# A helical minibinder against a cyanobacterial DUF6883 protein

A histidine stands out from a helix of the target, a DUF6883 domain-containing protein from Cyanophyceae, at a site lined with basic side chains and hydrophobic patches. The starting design, a 65-residue minibinder, meets this histidine with helix 3 and lays its acidic helix 1 across the neighbouring surface. All structures and binding outcomes described here come from computational prediction, not from measurement.

Target sequence: MCGESRKHGSEWESGVVKPPSTPNNGNQAEISLQKLVGYCLNQEHSSGKHKARVFASVLGITTNNAEVLRELIQKAAIEGEVIQQDITDFGQQFKVDWTVPNTAGIELRTIWEITLTNSNPRLISAFLKL

Starting binder: GNDDDDEDEDVKEFKKLFEENIDEFPEETQKKLKEKKKKATDEDGISALYELFVLLLLEVKKKKG

Predicted complex (target, then binder):
Amino acid sequence: MCGESRKHGSEWESGVVKPPSTPNNGNQAEISLQKLVGYCLNQEHSSGKHKARVFASVLGITTNNAEVLRELIQKAAIEGEVIQQDITDFGQQFKVDWTVPNTAGIELRTIWEITLTNSNPRLISAFLKL
Amino acid sequence: GNDDDDEDEDVKEFKKLFEENIDEFPEETQKKLKEKKKKATDEDGISALYELFVLLLLEVKKKKG
């Protein structure tokens, strides 16, 4: 039993499967409250009203407590699983699934964009799924 | 238009979710949902199907759990 070799930090060792799983720069995620209030939670929106009703029915989230959704989306950006990624010469779009705590497996899917001029993920959309 | 991109992404995802999960329902419910899907031709209709489908799926999963 000899002394220990020291290896310095590498975030990932795996070679074959895609790396886990969480978004790059997720702690810098840009989540517009105006988009949440105006679309995702807006029960007057022409098509968005339907997912707004799901947020209200399932999680009790409406425009009156939109910050609750913003916090869930922020957590998804930090610790959610990237399930799809499309990378181009002009940026990337990716999708994240995150299990909402204290639910029976309800997932929050978020769709994100990173551009050549902004390396922070910007929220495109959010909705609940199972 | 260009303003439709966010809604278009949702609609694409809702269609995928329907196809991935339709088999979770009893066959009579599948039949009714598929008939509603045939009538869902625009963003409002597809999003309405999503609303119905997710809420029904929660009920199915509660009975299993």

Each candidate makes one substitution in the incumbent, the best design so far, and is compared with it.

## Edges of the interface

L17V shortens binder Leu17, which rests against target Phe127 and Lys129 from helix 1. The substitution is predicted to diminish binding. Valine keeps both partners, though binder Asp44 loses a backbone hydrogen bond to target His50. A side chain branched at the beta carbon may suit this helical position less well.

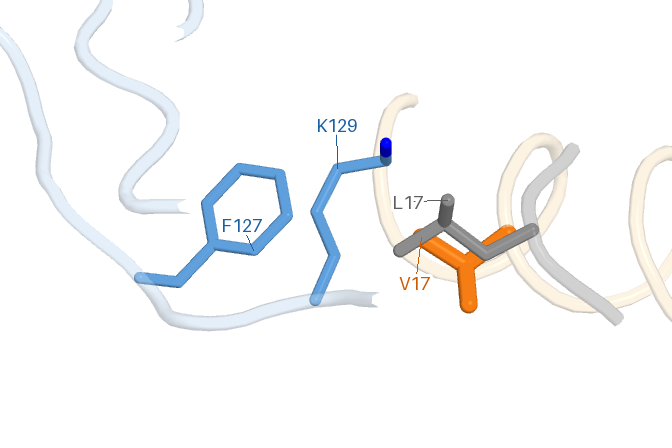
L17V beside target Phe127 and Lys129, with the old side chain in gray, the new one in orange and target residues in blue. In every panel, a dashed line is a polar contact in that particular model; a bond that most other predictions lack is treated as absent in the text.

E7Q neutralizes binder Glu7, a helix 1 residue lying against target Tyr39 and His45. Predicted binding is essentially unchanged, so the incumbent stays. Gln7 turns to hydrogen-bond with target Ser47, while the backbone bond from binder Asp44 to target His50 disappears. The gains and losses may simply cancel.

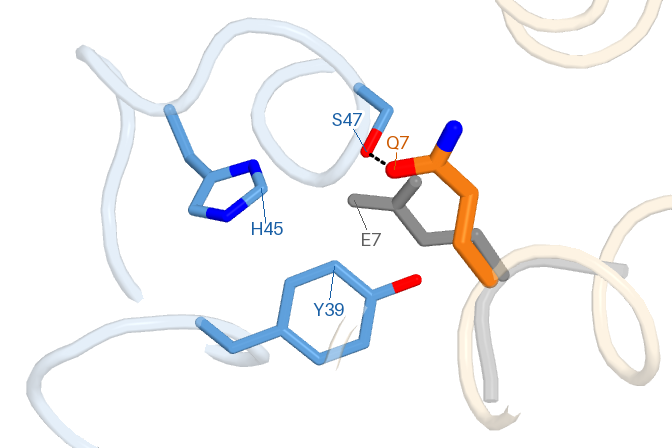
E7Q with target Tyr39, His45 and Ser47.

On helix 3, L58V trims binder Leu58, which touches target Val58, Ile106 and Leu130. This candidate is predicted to bind about as well as the incumbent and is not kept. The valine reaches only target Leu130, suggesting that the other contacts add little.

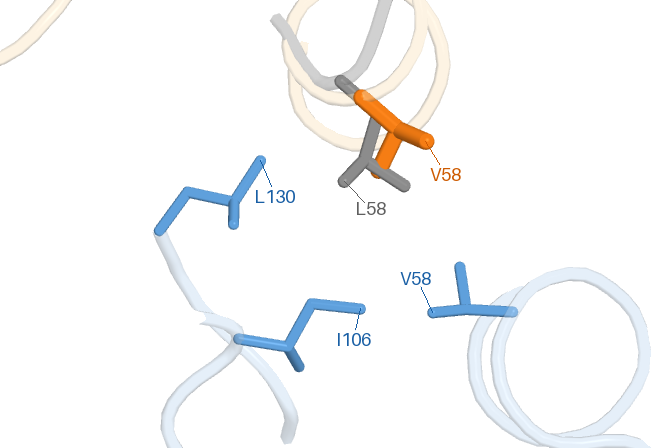
L58V near target Val58, Ile106 and Leu130.

## Around target Lys51 and Phe127

Y50Q replaces binder Tyr50 on helix 3, whose ring lies against target Lys51, Val54 and Phe127 while its hydroxyl bonds to the backbone of target Leu128. The change is predicted to diminish binding greatly. No reliable binding arrangement emerges. Glutamine is polar too, but probably lacks both the ring's packing surface and its reach.

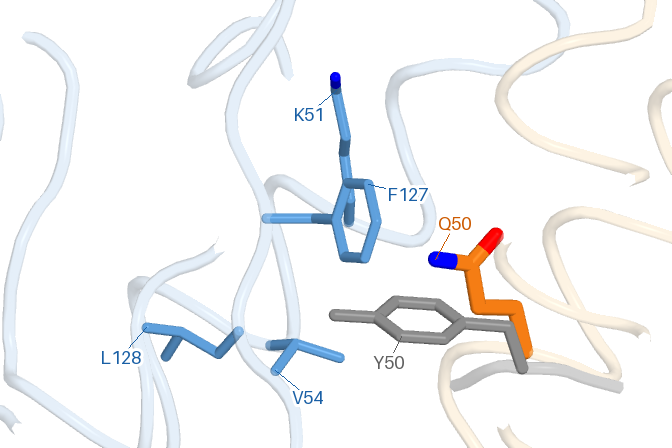
Y50Q laid onto the incumbent's pose, with target Lys51, Val54, Phe127 and Leu128.

D10L puts a hydrophobic side chain in place of binder Asp10, which forms a salt bridge from helix 1 to target Lys51 and hydrogen-bonds to target Tyr39 and Ser125. Sharply diminished binding is predicted. Leu10 touches target Lys51 and Phe127 but makes none of those polar bonds, and binder Asp6 and Glu7 lose packing contacts. The aspartate appears to anchor this end of the helix.

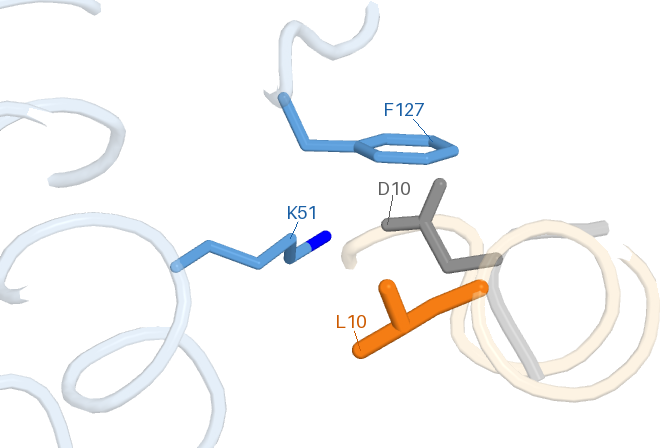
D10L with target Lys51 and Phe127, the old binder laid onto the new pose.

E43V changes binder Glu43, a helix 3 residue that only grazes target Ser47. The prediction shows no real change in binding, and the incumbent stands. Valine is just as peripheral. Binder Glu7 leaves target His45, and binder Asp44 loses its salt bridge to target Lys49 and its backbone bond to target His50, so these contacts seem dispensable.

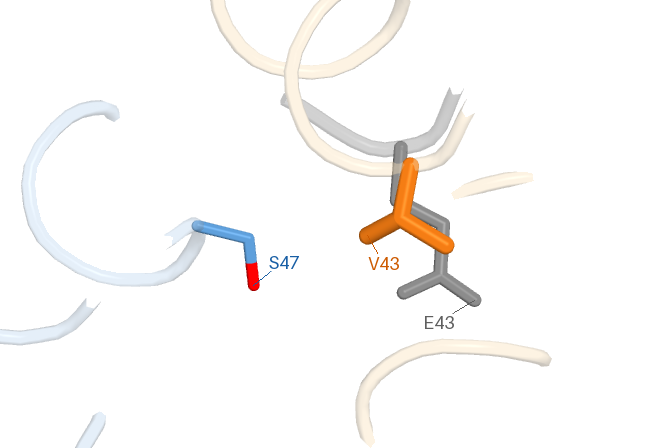
E43V next to target Ser47.

Y50F keeps the ring of binder Tyr50 and removes only the hydroxyl that bonds to the backbone of target Leu128. This is predicted to diminish binding severely, and the binder's placement becomes uncertain. Together with Y50Q, the result suggests that the site needs a hydrogen-bonding group held at the tip of a rigid ring.

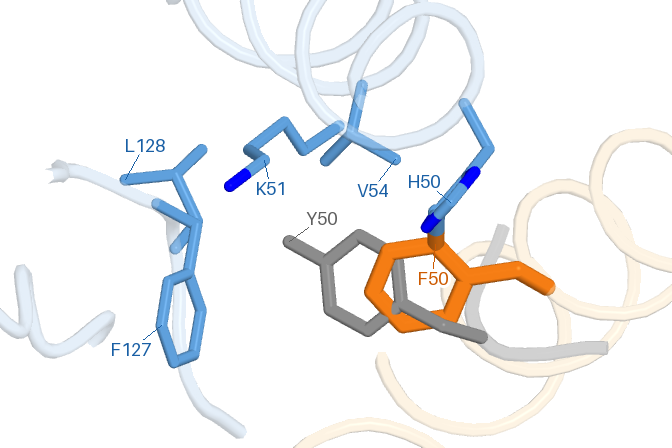
Y50F among target His50, Lys51, Val54, Phe127 and Leu128.

L17I swaps binder Leu17, the neighbour of target Phe127 and Lys129, for its isomer. Binding is predicted to diminish. As with valine, the local contacts survive and binder Asp44 loses its backbone bond to target His50. Since isoleucine matches leucine in size, beta branching is a likelier shared cause than lost bulk.

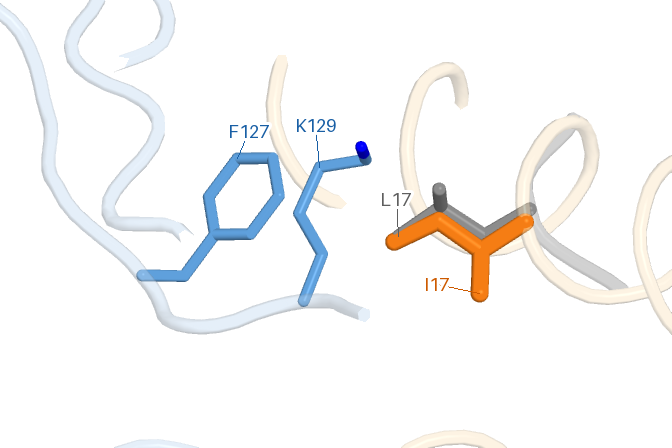
L17I beside target Phe127 and Lys129.

E51G removes the side chain of binder Glu51 on helix 3, which hydrogen-bonds to target His50, pairs with target Arg53 and touches target Val54. The substitution is predicted to diminish binding drastically, leaving no dependable pose. Glycine can replace none of these side-chain interactions and may also loosen the helix.

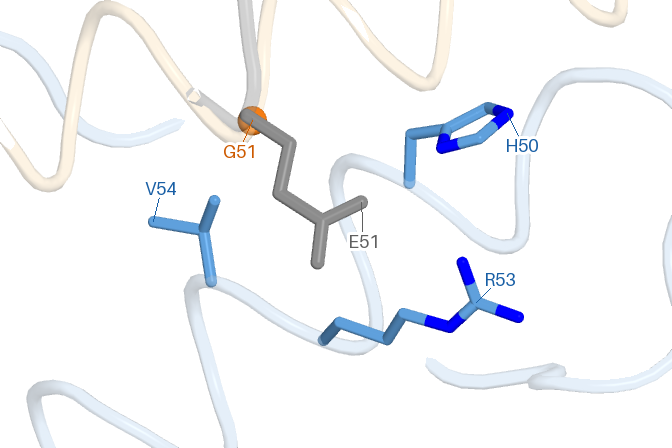
E51G laid onto the incumbent's pose, with target His50, Arg53 and Val54.

## The packing faces of helices 3 and 1

L57Y enlarges binder Leu57, which meets the target's terminal Leu130 from helix 3. The candidate's predicted binding is greatly diminished. Tyr57 still touches the same residue, so the contacts do not explain the loss.

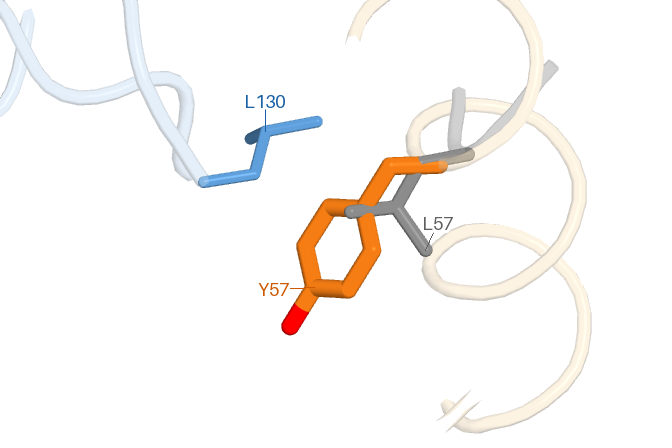
L57Y against target Leu130.

S47R introduces a long cationic side chain at binder Ser47, which sits against target His50. It is predicted to diminish binding steeply. The binder shifts, with Arg47 lying on target Tyr39. Binder Glu7 parts from target His45, and binder Asp44 loses its salt bridge and backbone bond. Arginine is probably too bulky here, and its charge may be unwelcome near the target's lysines.

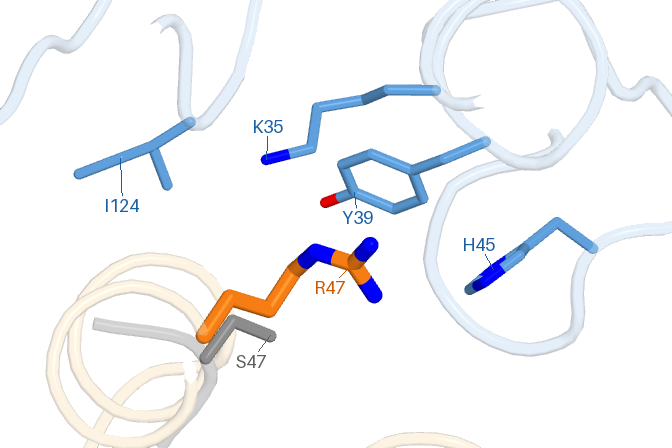
S47R with target Lys35, Tyr39, His45 and Ile124, the old binder laid onto the new pose.

F14L takes the aromatic ring from binder Phe14, a helix 1 residue in contact with target Lys51 and Phe127. Predicted binding diminishes sharply, and the complex cannot be modelled with confidence. Hydrophobicity alone seems insufficient, perhaps because a broad, flat ring fits better against target Phe127.

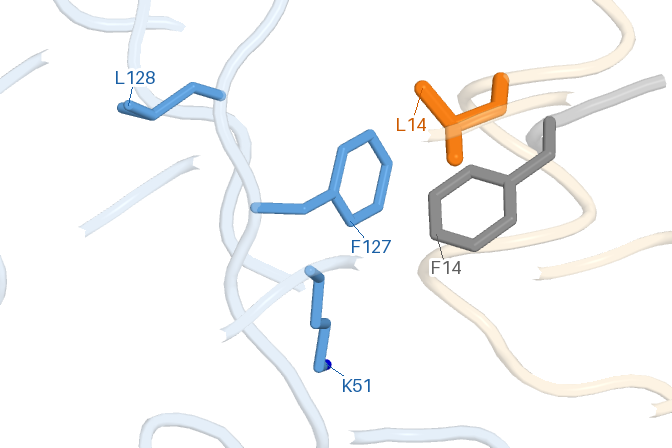
F14L laid onto the incumbent's pose, with target Lys51, Phe127 and Leu128.

## The acidic stretch of helix 1

E9L replaces binder Glu9, which just brushes target Gln93 and Ile111. Binding is predicted to stay about level, and the substitution is not carried forward. Leu9 settles against target Ile111, but this added hydrophobic contact apparently brings little.

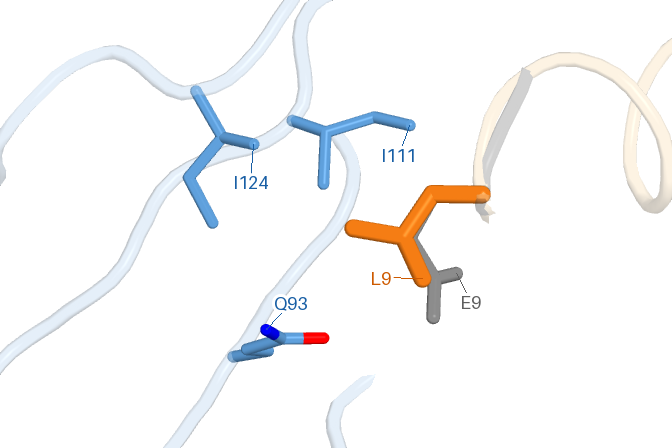
E9L near target Gln93, Ile111 and Ile124.

E9P places proline at the same position, on the fringe of target Gln93 and Ile111. This substitution is predicted to diminish binding greatly, and it yields no trustworthy pose. Because leucine is tolerated, the lost charge is an unlikely cause. Proline lacks a backbone amide hydrogen and probably disrupts helix 1 just before binder Asp10.

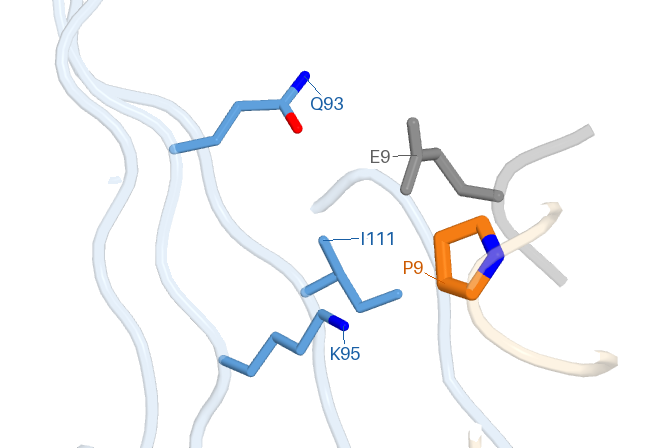
E9P near target Gln93, Lys95 and Ile111.

D10N preserves the shape of binder Asp10 but removes its charge from among target Tyr39, Lys51 and Ser125. The prediction is for severely diminished binding, with the binder's position unresolved. Both neutral replacements fare badly, which points to a need for the carboxylate as a salt-bridge partner and hydrogen-bond acceptor.

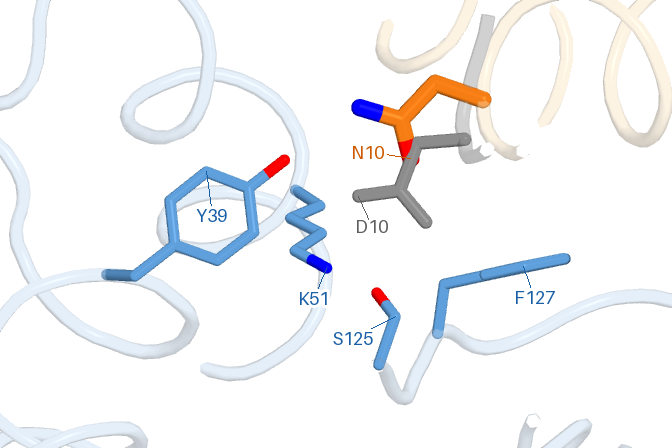
D10N laid onto the incumbent's pose, with target Tyr39, Lys51, Ser125 and Phe127.

## Around target His50 and Tyr39

A48N adds size and polarity at binder Ala48, whose methyl group touches target His50 from helix 3. It is predicted to diminish binding heavily. No convincing complex results, possibly because the gap beside the histidine is too narrow for an amide.

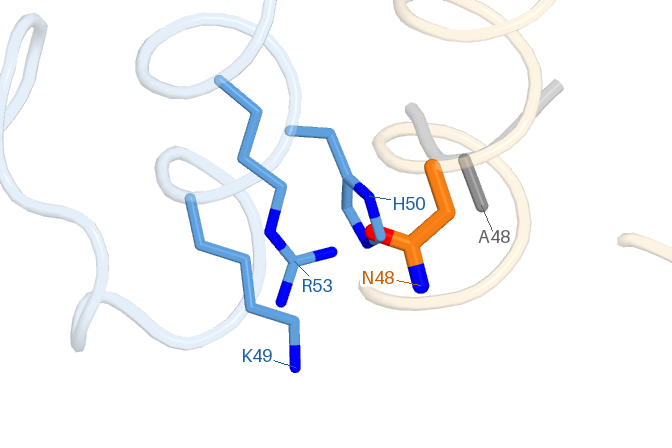
A48N laid onto the incumbent's pose, with target Lys49, His50 and Arg53.

D44E adds a methylene to binder Asp44 on helix 3, which forms a salt bridge with target Lys49 and hydrogen bonds with target His50. The substitution is predicted to boost binding, and this candidate becomes the incumbent. Glu44 gives up the salt bridge and backbone bond, but keeps a hydrogen bond to target His50 and lies along target Ser46, Ser47, Lys49 and His50. Binder Glu7 also moves from target Tyr39 and His45 to target Ser47. The longer side chain may help by fitting this surface more closely.

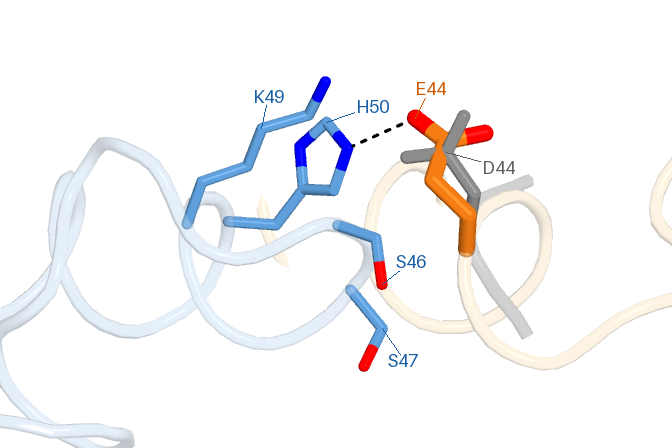
D44E with target Ser46, Ser47, Lys49 and His50.

D6A cuts binder Asp6 on helix 1 back to a methyl group. In the new incumbent, this aspartate touches target Tyr39 and Ile124. A boost in binding is predicted, so D6A is carried forward with D44E. Ala6 nestles against target Tyr39 and Ser125. Binder Asp5 gains a salt bridge to target Arg122, binder Glu7 regains target Tyr39, and binder Lys16 hydrogen-bonds to target Gln84. A small, helix-favoring residue plausibly lets helix 1 seat better.

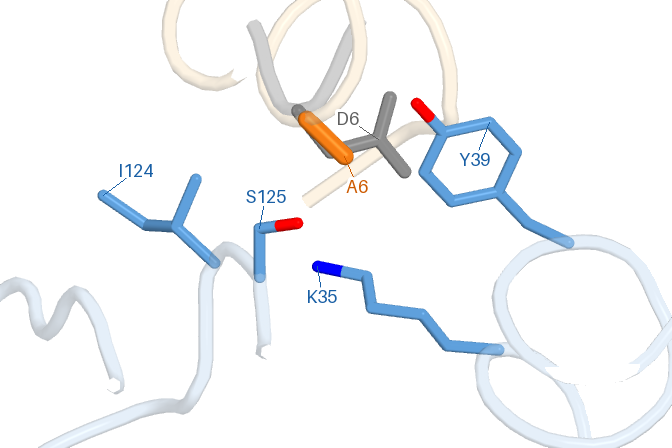
D6A with target Lys35, Tyr39, Ile124 and Ser125.

S47A removes the hydroxyl of binder Ser47, which now contacts both target Ser47 and His50. Predicted binding holds steady, and the incumbent is retained. Alanine keeps both contacts. Taken with S47R, this suggests that small size matters more here than the hydroxyl.

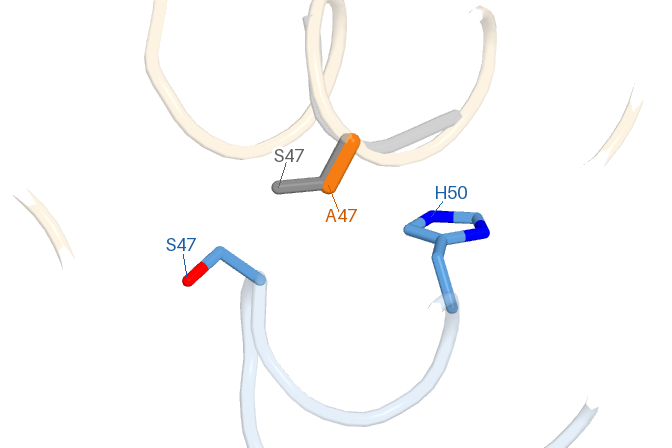
Binder substitution S47A beside target Ser47 and His50.

## The whole interface

The best design overall carries D6A and D44E, a pair predicted to boost binding greatly over the starting design. Its interface is modelled with confidence.

Final binder: GNDDDAEDEDVKEFKKLFEENIDEFPEETQKKLKEKKKKATDEEGISALYELFVLLLLEVKKKKG

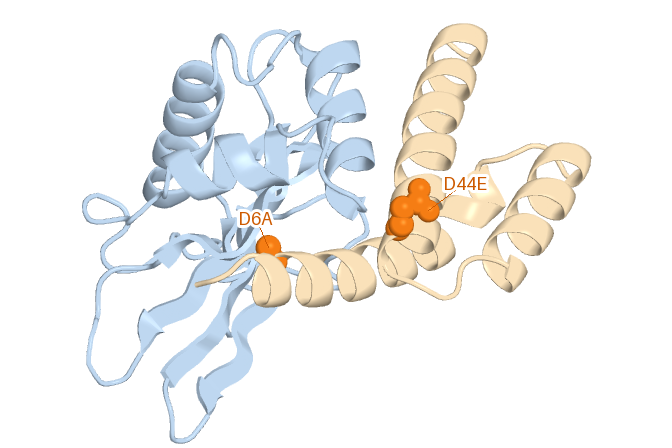
The final complex, with the target in pale blue, the binder in pale orange and the side chains changed by D6A and D44E as orange spheres.

The predictions favor a binder that combines well-placed acids with aromatic packing. On helix 1, that means aspartate at position 10 for target Lys51, Tyr39 and Ser125, and phenylalanine at 14 and leucine at 17 over target Phe127. Alanine is preferred to aspartate at 6. Binder Glu13 pairs with target Lys95 and Arg109, though no candidate tests it.

On helix 3, the predictions favor tyrosine at 50, with its hydroxyl reaching the backbone of target Leu128, and leucine at 57. Target His50 is best surrounded by glutamates at binder positions 44 and 51 and small side chains at 47 and 48.

Binder positions 7, 9, 43 and 58 each tolerate some change. The predictions argue against neutralizing position 10, removing the ring at 14 or the hydroxyl at 50, and adding bulk at 47, 48 or 57. They also disfavor beta-branched residues at 17, proline at 9 and glycine at 51.